The target was a YCII-related domain-containing protein from Acetobacteraceae. The site on it combined a helical surface with neighbouring loops, and the binder was a helical minibinder of 67 residues.

Target sequence: MPQYVVIAWDGTDAGAPARRLAARPAHLDNVAPMVEAGRLKIGGAIVDEAGGMIGSVCILDVASREELDHWLATDPYVTGKVWQKIEVHPMRIAVQARHG

Starting binder: SIRERIKALVLADGMSLETFEWTYDKLENEHPNELRQLERLAEAGEEKAAIDYAKAAQGEVEWLEKN

Folding the sequences together gives this model.
Amino acid sequence: MPQYVVIAWDGTDAGAPARRLAARPAHLDNVAPMVEAGRLKIGGAIVDEAGGMIGSVCILDVASREELDHWLATDPYVTGKVWQKIEVHPMRIAVQARHG
Amino acid sequence: SIRERIKALVLADGMSLETFEWTYDKLENEHPNELRQLERLAEAGEEKAAIDYAKAAQGEVEWLEKN
């Protein structure tokens, strides 16, 4: 199954933190089934030096790039204009920490 | 205080005092990163952004209380 890293950046305007926070419940609801199905392996926020969220990293196992593109087009962080620059790269997970 | 500045902003925008007190207390006790972000916006003079953030925080805290 192909693996991808998504590196996404929020807007840099003063309203960007509010847009992320407003969309976050819907985003978390949208990704929860992907986590349960093993399709979203890692999801997290990129933070600035003060701990404010400024972007996201997602590492995914999906059936195809088309499936990934559909998810990106429909995710509340995209539809809510939280992510304004999105990079998608094929990748392979080499090592993975076990949770406690 | 920064709490009183934020209070004045959100009450002027129409948030009830009860909603403000509940939201701020939840952030202070349970969500320090979000509180710090709200305070940074207000300290920077970004009044509309701070109001919008406080309203988004109220919605997120309500969602967390359900889930």
């Amino acid at each position: 199954m192909p693996q991808y890293v998504v590196i996404a950046w929020d807007g840099t305007d003063a309203g960007a933190p509010a847009r992320r926070l407003a969309a976050r419940p819907a985003h978390l609801d949208n990704v929860a089934p992907m986590v349960e199905a093993g399709r979203l392996k890692i999801g997290g926020a990129i933070v600035d030096e003060a701990g404010g969220m400024i972007g996201s990293v997602c590492i995914l196992d999906v059936a195809s790039r088309e499936e990934l593109d559909h998810w990106l087009a429909t995710d509340p962080y995209v539809t809510g204009k939280v992510w304004q620059k999105i990079e998608v790269h094929p990748m392979r997970i080499a090592v993975q920490a076990r949770h406690g | 205080s920064i709490r009183e500045r934020i209070k004045a902003l959100v009450l002027a925008d129409g948030m009830s005092l009860e909603t403000f007190e509940w939201t701020y207390d939840k952030l202070e006790n349970e969500h320090p990163n979000e509180l710090r972000q709200l305070e940074r916006l207000a300290e920077a003079g970004e009044e509309k952004a701070a109001i919008d953030y406080a309203k988004a925080a109220q919605g997120e805290v309500e969602w967390l209380e359900k889930n």

The target's helical surface ran from G15 to D29, with A14 just before it and a loop from A50 to M53 nearby. The binder faced this site with its third and fourth helices. Each mutant was made from the best design so far, which I'll call the current lead. All structures and binding effects here were computed, and would need experiments to confirm them.

## Mutant 1: R36L and Q37N

Relative to the starting design, R36L with Q37N made a poorer predicted binder. Both swaps sat in helix 3. R36 had hydrogen bonded to the backbone of the target's A50, which a leucine side chain cannot do. Q37 had rested on the target's P17, while the shorter asparagine only grazed G52. The binder's E60 also lost touch with the target's P25. Either swap could have been responsible, and neither was kept.

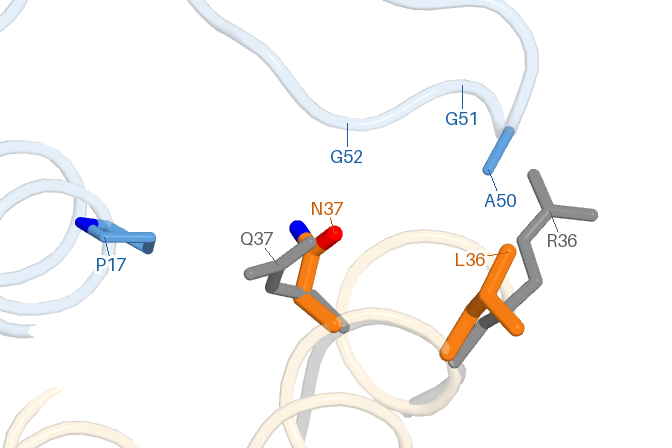
Q37N and R36L beside the target's P17, A50, G51 and G52, with old side chains in gray, new ones in orange and target residues in blue. The close-ups each come from a single predicted structure, whose polar contacts are dashed; the text follows the consensus of the predictions, so the two can differ.

## Mutant 2: R36V and A56V

Swapped into the current lead, R36V and A56V sharply impaired predicted binding. Valine at 36 hardly reached the target's A50. In helix 4, V56 met the target's L21 and A22 just as alanine had. The binder's L41 gained the target's A14, but farther along, E60 lost P25 and W63 lost D29, hydrogen bond included. I'd infer that the branched valine may have crowded a close fit at 56, although it wasn't tested alone.

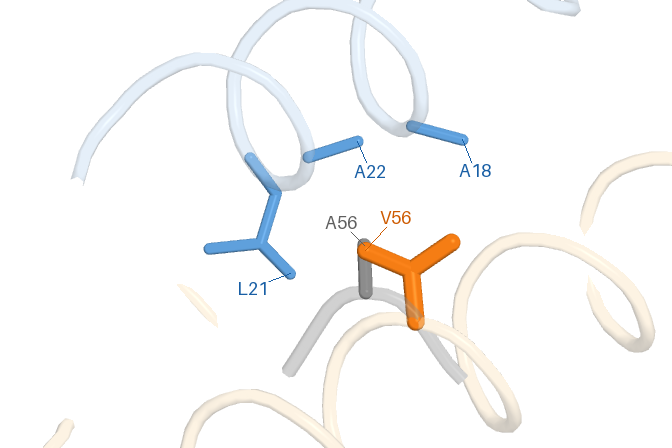
A56V with the target's A18, L21 and A22.

## Mutant 3: E46K and Y53F

Set against the current lead, E46K with Y53F came out weaker in the prediction. The first swap reversed a charge in a binder loop, and the second removed a hydroxyl in helix 4. Yet K46 still touched the target's A14, and F53 still covered P17, A18 and L21. The visible loss was remote, where the binder's W63 let go of the target's D29. The local contacts didn't explain this one.

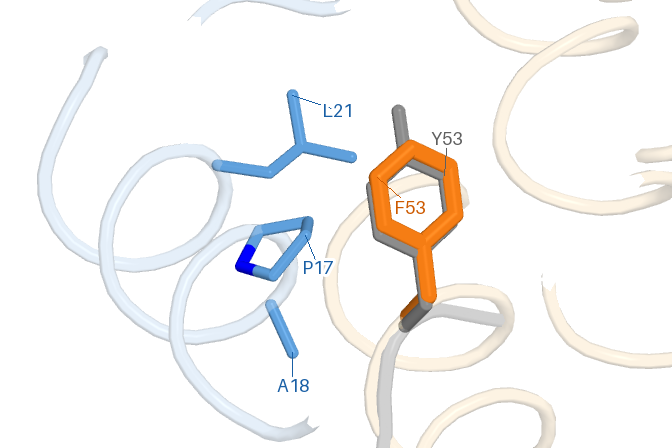
Y53F with the target's P17, A18 and L21.

## Mutant 4: R40K and L41F

Carrying R40K and L41F, both in helix 3, the modelled complex appeared less stable than the current lead. R40 had formed a salt bridge with the target's D48 and lain against A50. Lysine kept the charge but lost the bridge and only brushed A50, perhaps for want of arginine's reach. L41 had skimmed the target's A14, whereas phenylalanine settled on P17. The binder's A56 also gained A18, while E46 lost A14.

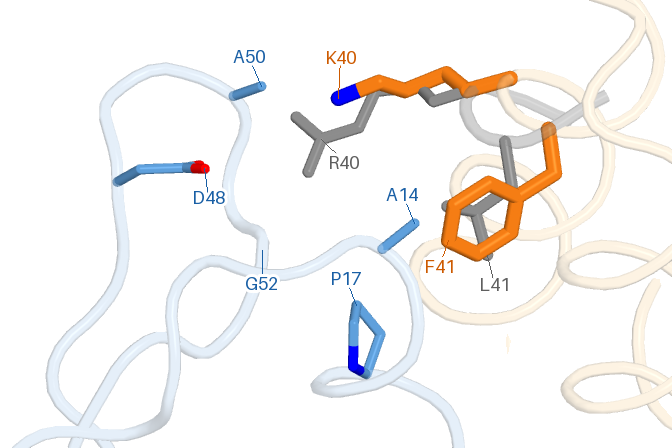
R40K and L41F with the target's A14, P17, D48, A50 and G52.

## Mutant 5: H31L and E47A

Next came H31L with E47A, predicted to be probably indistinguishable from the current lead. Position 31 lay in a binder loop and position 47 in helix 4, and neither held a steady contact with the target before or after. That was presumably why the pair mattered so little. The starting design remained the lead.

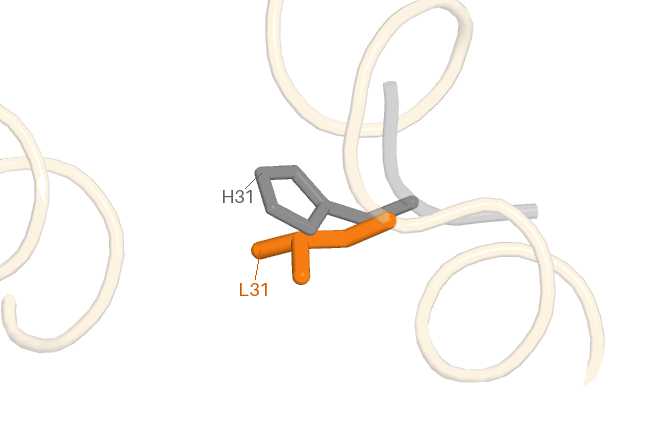
H31L, with no target residue near enough to be drawn.

## Mutant 6: E34Y and R36A

From what the model said, E34Y with R36A likely enhanced binding. In helix 3, E34 had only skirted the target's L21, R24 and M53. Tyrosine lay against L21 and M53 and hydrogen bonded to R24, a natural use of a greasy ring with a polar tip. The binder's E60 also gained packing on R24.

Notice what was given up: A36 had no steady target contact, and the binder's R40 lost its salt bridge to D48. Neither that bridge nor the old R36 hydrogen bond was essential, then. Tyrosine was the likelier source of the gain, and both swaps went forward as the new lead.

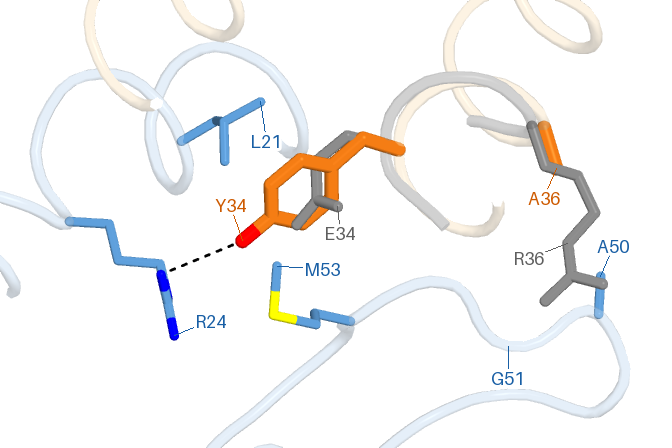
E34Y and R36A with the target's L21, R24, A50, G51 and M53.

## Mutant 7: D52V and E60Q

Relative to the current lead, D52V with E60Q gave a poorer binder in the model. Each swap removed a negative charge from helix 4. V52 rested on the target's A18, which aspartate had scarcely met. Q60 touched the target's L21, R24 and P25, but could not keep glutamate's salt bridge to R24, and the binder's R40 slipped off A50. Perhaps a flexible amide offered too little in exchange for the bridge.

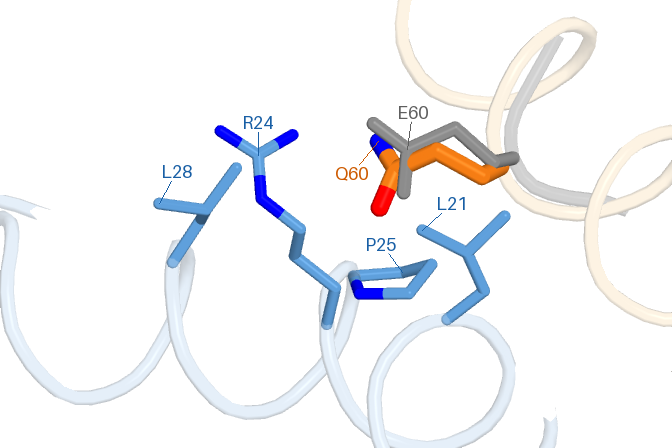
E60Q with the target's L21, R24, P25 and L28.

## Mutant 8: E60W and W63Y

Introduced into the current lead, E60W and W63Y boosted predicted binding. Here too the salt bridge to the target's R24 went, but tryptophan spread across L21, R24, P25 and L28. A broad ring suits such a surface, made of leucines, a proline and arginine's long stem. One helical turn along, Y63 kept the old tryptophan's contacts with the target's P25, L28 and D29, and added a hydrogen bond to D29 that W63 had lacked in the current lead. The credit couldn't be divided, and the pair became the new lead.

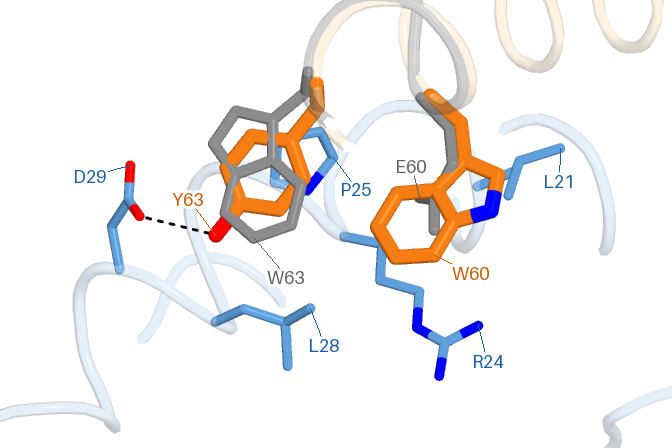
E60W and W63Y with the target's L21, R24, P25, L28 and D29.

## Mutant 9: H31E and W60Y

H31E with W60Y, versus the current lead, was computed to be stronger. The binder's loop position 31 still made no steady target contact. Tyrosine at 60 gave up the target's L28, kept L21, R24 and P25, and added a hydrogen bond to R24. The binder's R40 also gained a hydrogen bond to the backbone of A50. The contacts pointed toward the tyrosine, though an indirect effect of E31 remained possible. Both were carried forward in the new lead.

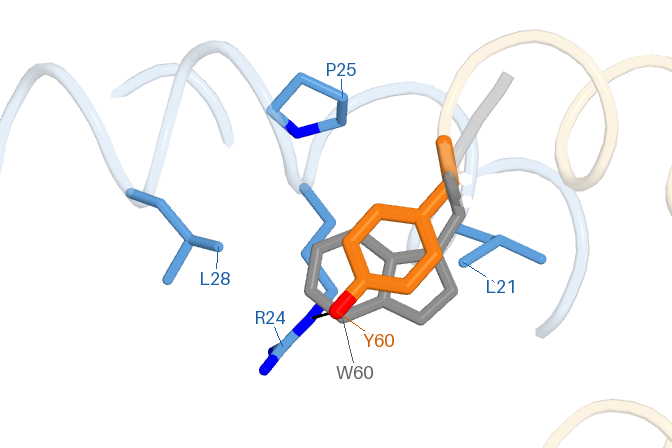
W60Y with the target's L21, R24, P25 and L28.

## Mutant 10: Y34Q and Y60F

With Y34Q and Y60F, the predicted complex appeared about as stable as the current lead. Q34 kept the target's L21 but lost M53, and F60 kept L21, R24 and P25. Both hydrogen bonds to R24 disappeared, at no evident cost. That suggested the ring at 60 mattered more than its hydroxyl, and it cautioned against crediting too much to Y34's particular contacts. The lead kept both tyrosines.

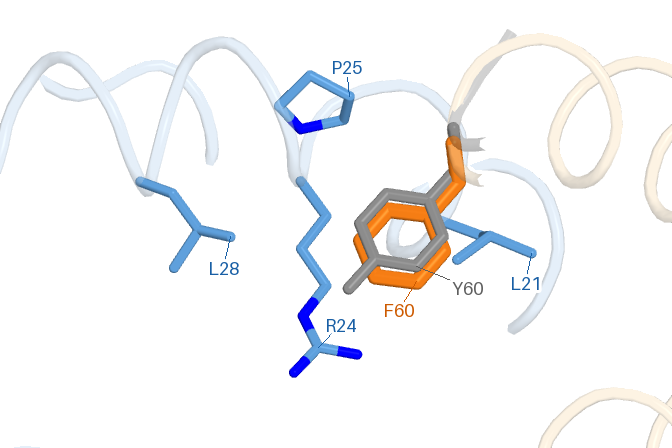
Y60F with the target's L21, R24, P25 and L28.

## Mutant 11: E46L and A56L

Then came E46L with A56L, predicted to be far looser than the current lead. Leucine at loop position 46 lost glutamate's contact with the target's A14. L56 touched A18 as well as L21 and A22, and the binder's N33 picked up M53 and a hydrogen bond to the backbone of G51. Meanwhile, the binder's R40 lost its packing on A50, and A49 left A14. This looked like a binder shifting to accommodate extra bulk at 56, though E46L may have contributed.

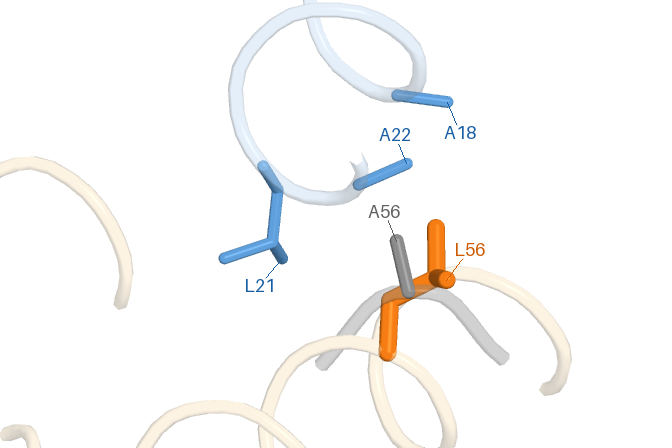
A56L with the target's A18, L21 and A22.

## Mutant 12: R40A and A57K

According to the model, R40A with A57K likely diminished binding a great deal. Alanine at 40 surrendered both the packing and the backbone hydrogen bond at the target's A50. In helix 4, K57 leaned on L21, which alanine had only grazed. The binder's Y34 lost M53 and its bond to R24, and Y63 lost L28. A missing anchor on the loop, crowding beside L21, or both could have unsettled the interface.

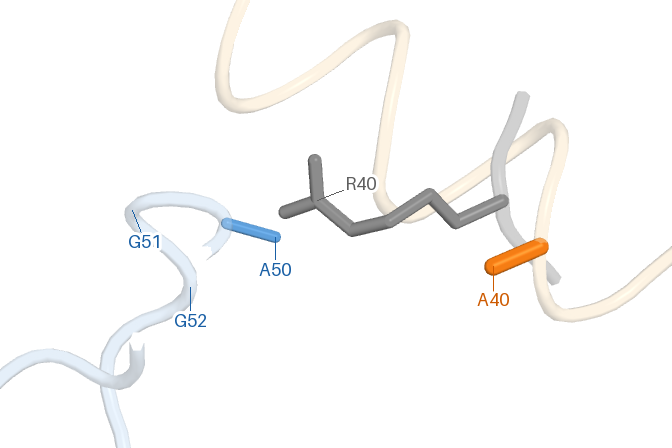
R40A with the target's A50, G51 and G52.

## Mutant 13: R40L and Y60L

Compared with the current lead, R40L with Y60L made a poorer predicted binder. L40 hardly touched the target's A50 and could not hydrogen bond to its backbone. L60 still reached L21, R24 and P25, without the bond to R24. Since phenylalanine had managed without that bond, the loss of arginine at 40 or of the flat ring at 60 seemed the better explanation.

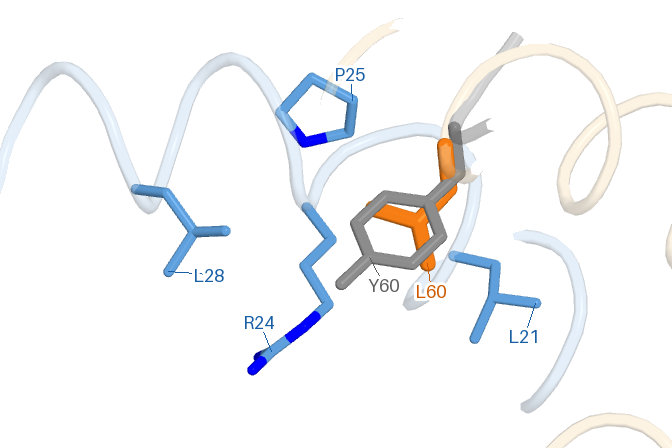
Y60L with the target's L21, R24, P25 and L28.

## Mutant 14: A56Q and Y63N

Placed in the current lead, A56Q and Y63N severely impaired predicted binding. The model found no reliable way to seat this binder, so I can't describe new contacts. A56 had fitted against the target's L21 and A22, and Y63 had covered P25, L28 and D29. A larger polar group at the first spot, or a much smaller side chain at the second, could plausibly have undermined helix 4's fit.

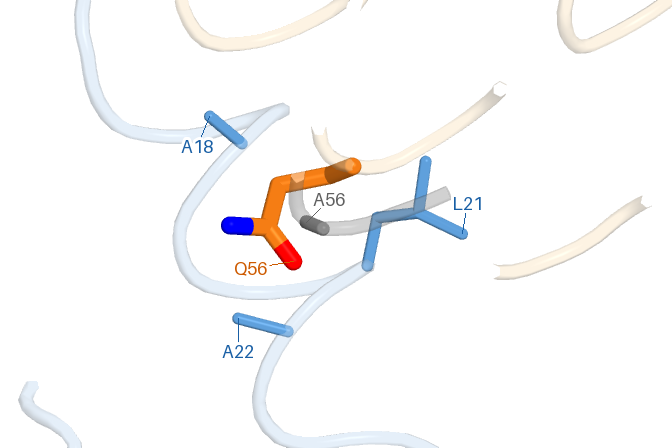
A56Q with the target's A18, L21 and A22.

## Mutant 15: E46I and Y63E

Against the current lead, E46I with Y63E was computed to be much weaker. I46 preserved the contact with the target's A14, and the binder's A56 gained A18. E63, however, held only P25, losing L28 and D29 along with the hydrogen bond. Removing a ring and putting a negative charge near the target's acidic D29 seemed the likelier cause, though the swaps weren't separated.

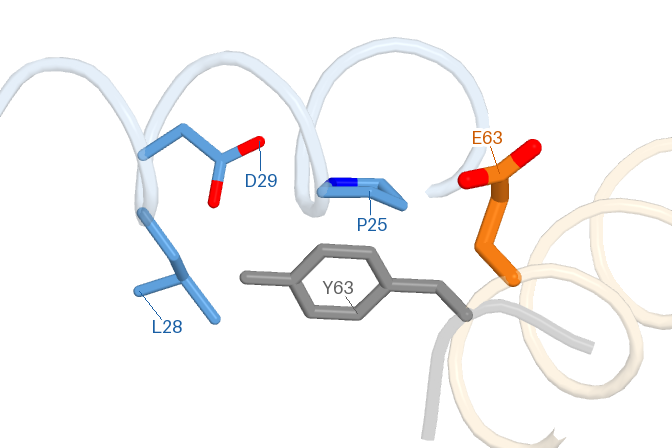
Y63E with the target's P25, L28 and D29.

## Mutant 16: Q37W and A56L

Carrying Q37W and A56L, the modelled complex appeared far less stable than the current lead. W37 kept the target's P17 and added G52 and a hydrogen bond to the backbone of M53. L56 again added A18, and the binder's N33 again engaged G51 and M53. But the binder's R40 lost A50 entirely, and E46 lost A14. The resemblance to the earlier A56L mutant suggested that bulk at 56 displaced the binder, and that new contacts could not make up for it.

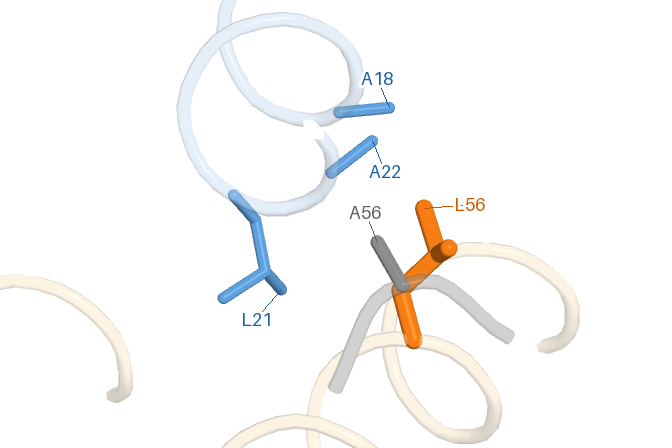
A56L, in the mutant also carrying Q37W, with the target's A18, L21 and A22.

## What the target wanted

The best design was mutant 9, which differed from the start by H31E, E34Y, R36A, E60Y and W63Y. It was predicted to bind far better than the start, with a confidently modelled interface.

Final binder: SIRERIKALVLADGMSLETFEWTYDKLENEEPNYLAQLERLAEAGEEKAAIDYAKAAQGYVEYLEKN

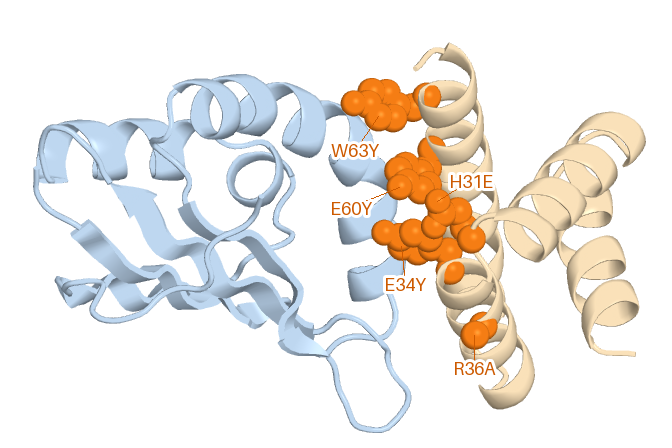
The whole final complex, with the target in pale blue, the binder in pale orange and side chains that differ from the start as orange spheres.

The predictions favored a row of aromatic rings on the binder's helix 4, laid along the target's helix. Y53 covered P17, A18 and L21. Position 60 suited a ring over L21, R24 and P25, with tyrosine and phenylalanine appearing comparable. Position 63 suited tyrosine, which covered P25 and L28 and hydrogen bonded to D29. Amid these rings, position 56 was best left as alanine, since every mutant that enlarged it fared far worse, albeit always with a second swap.

On helix 3, the predictions favored a long arginine at 40 to hold the target's A50, and tyrosine at 34 against L21 and M53, though glutamine appeared tolerable there. The binder's Q37 on P17, and its E46 and A49 on A14, completed the interface, while position 36 needed no contact at all.

What the predictions argued against was bulk at 56, a small polar or acidic side chain at 63, giving up the arginine at 40, and adding contacts in one place at the expense of the overall fit.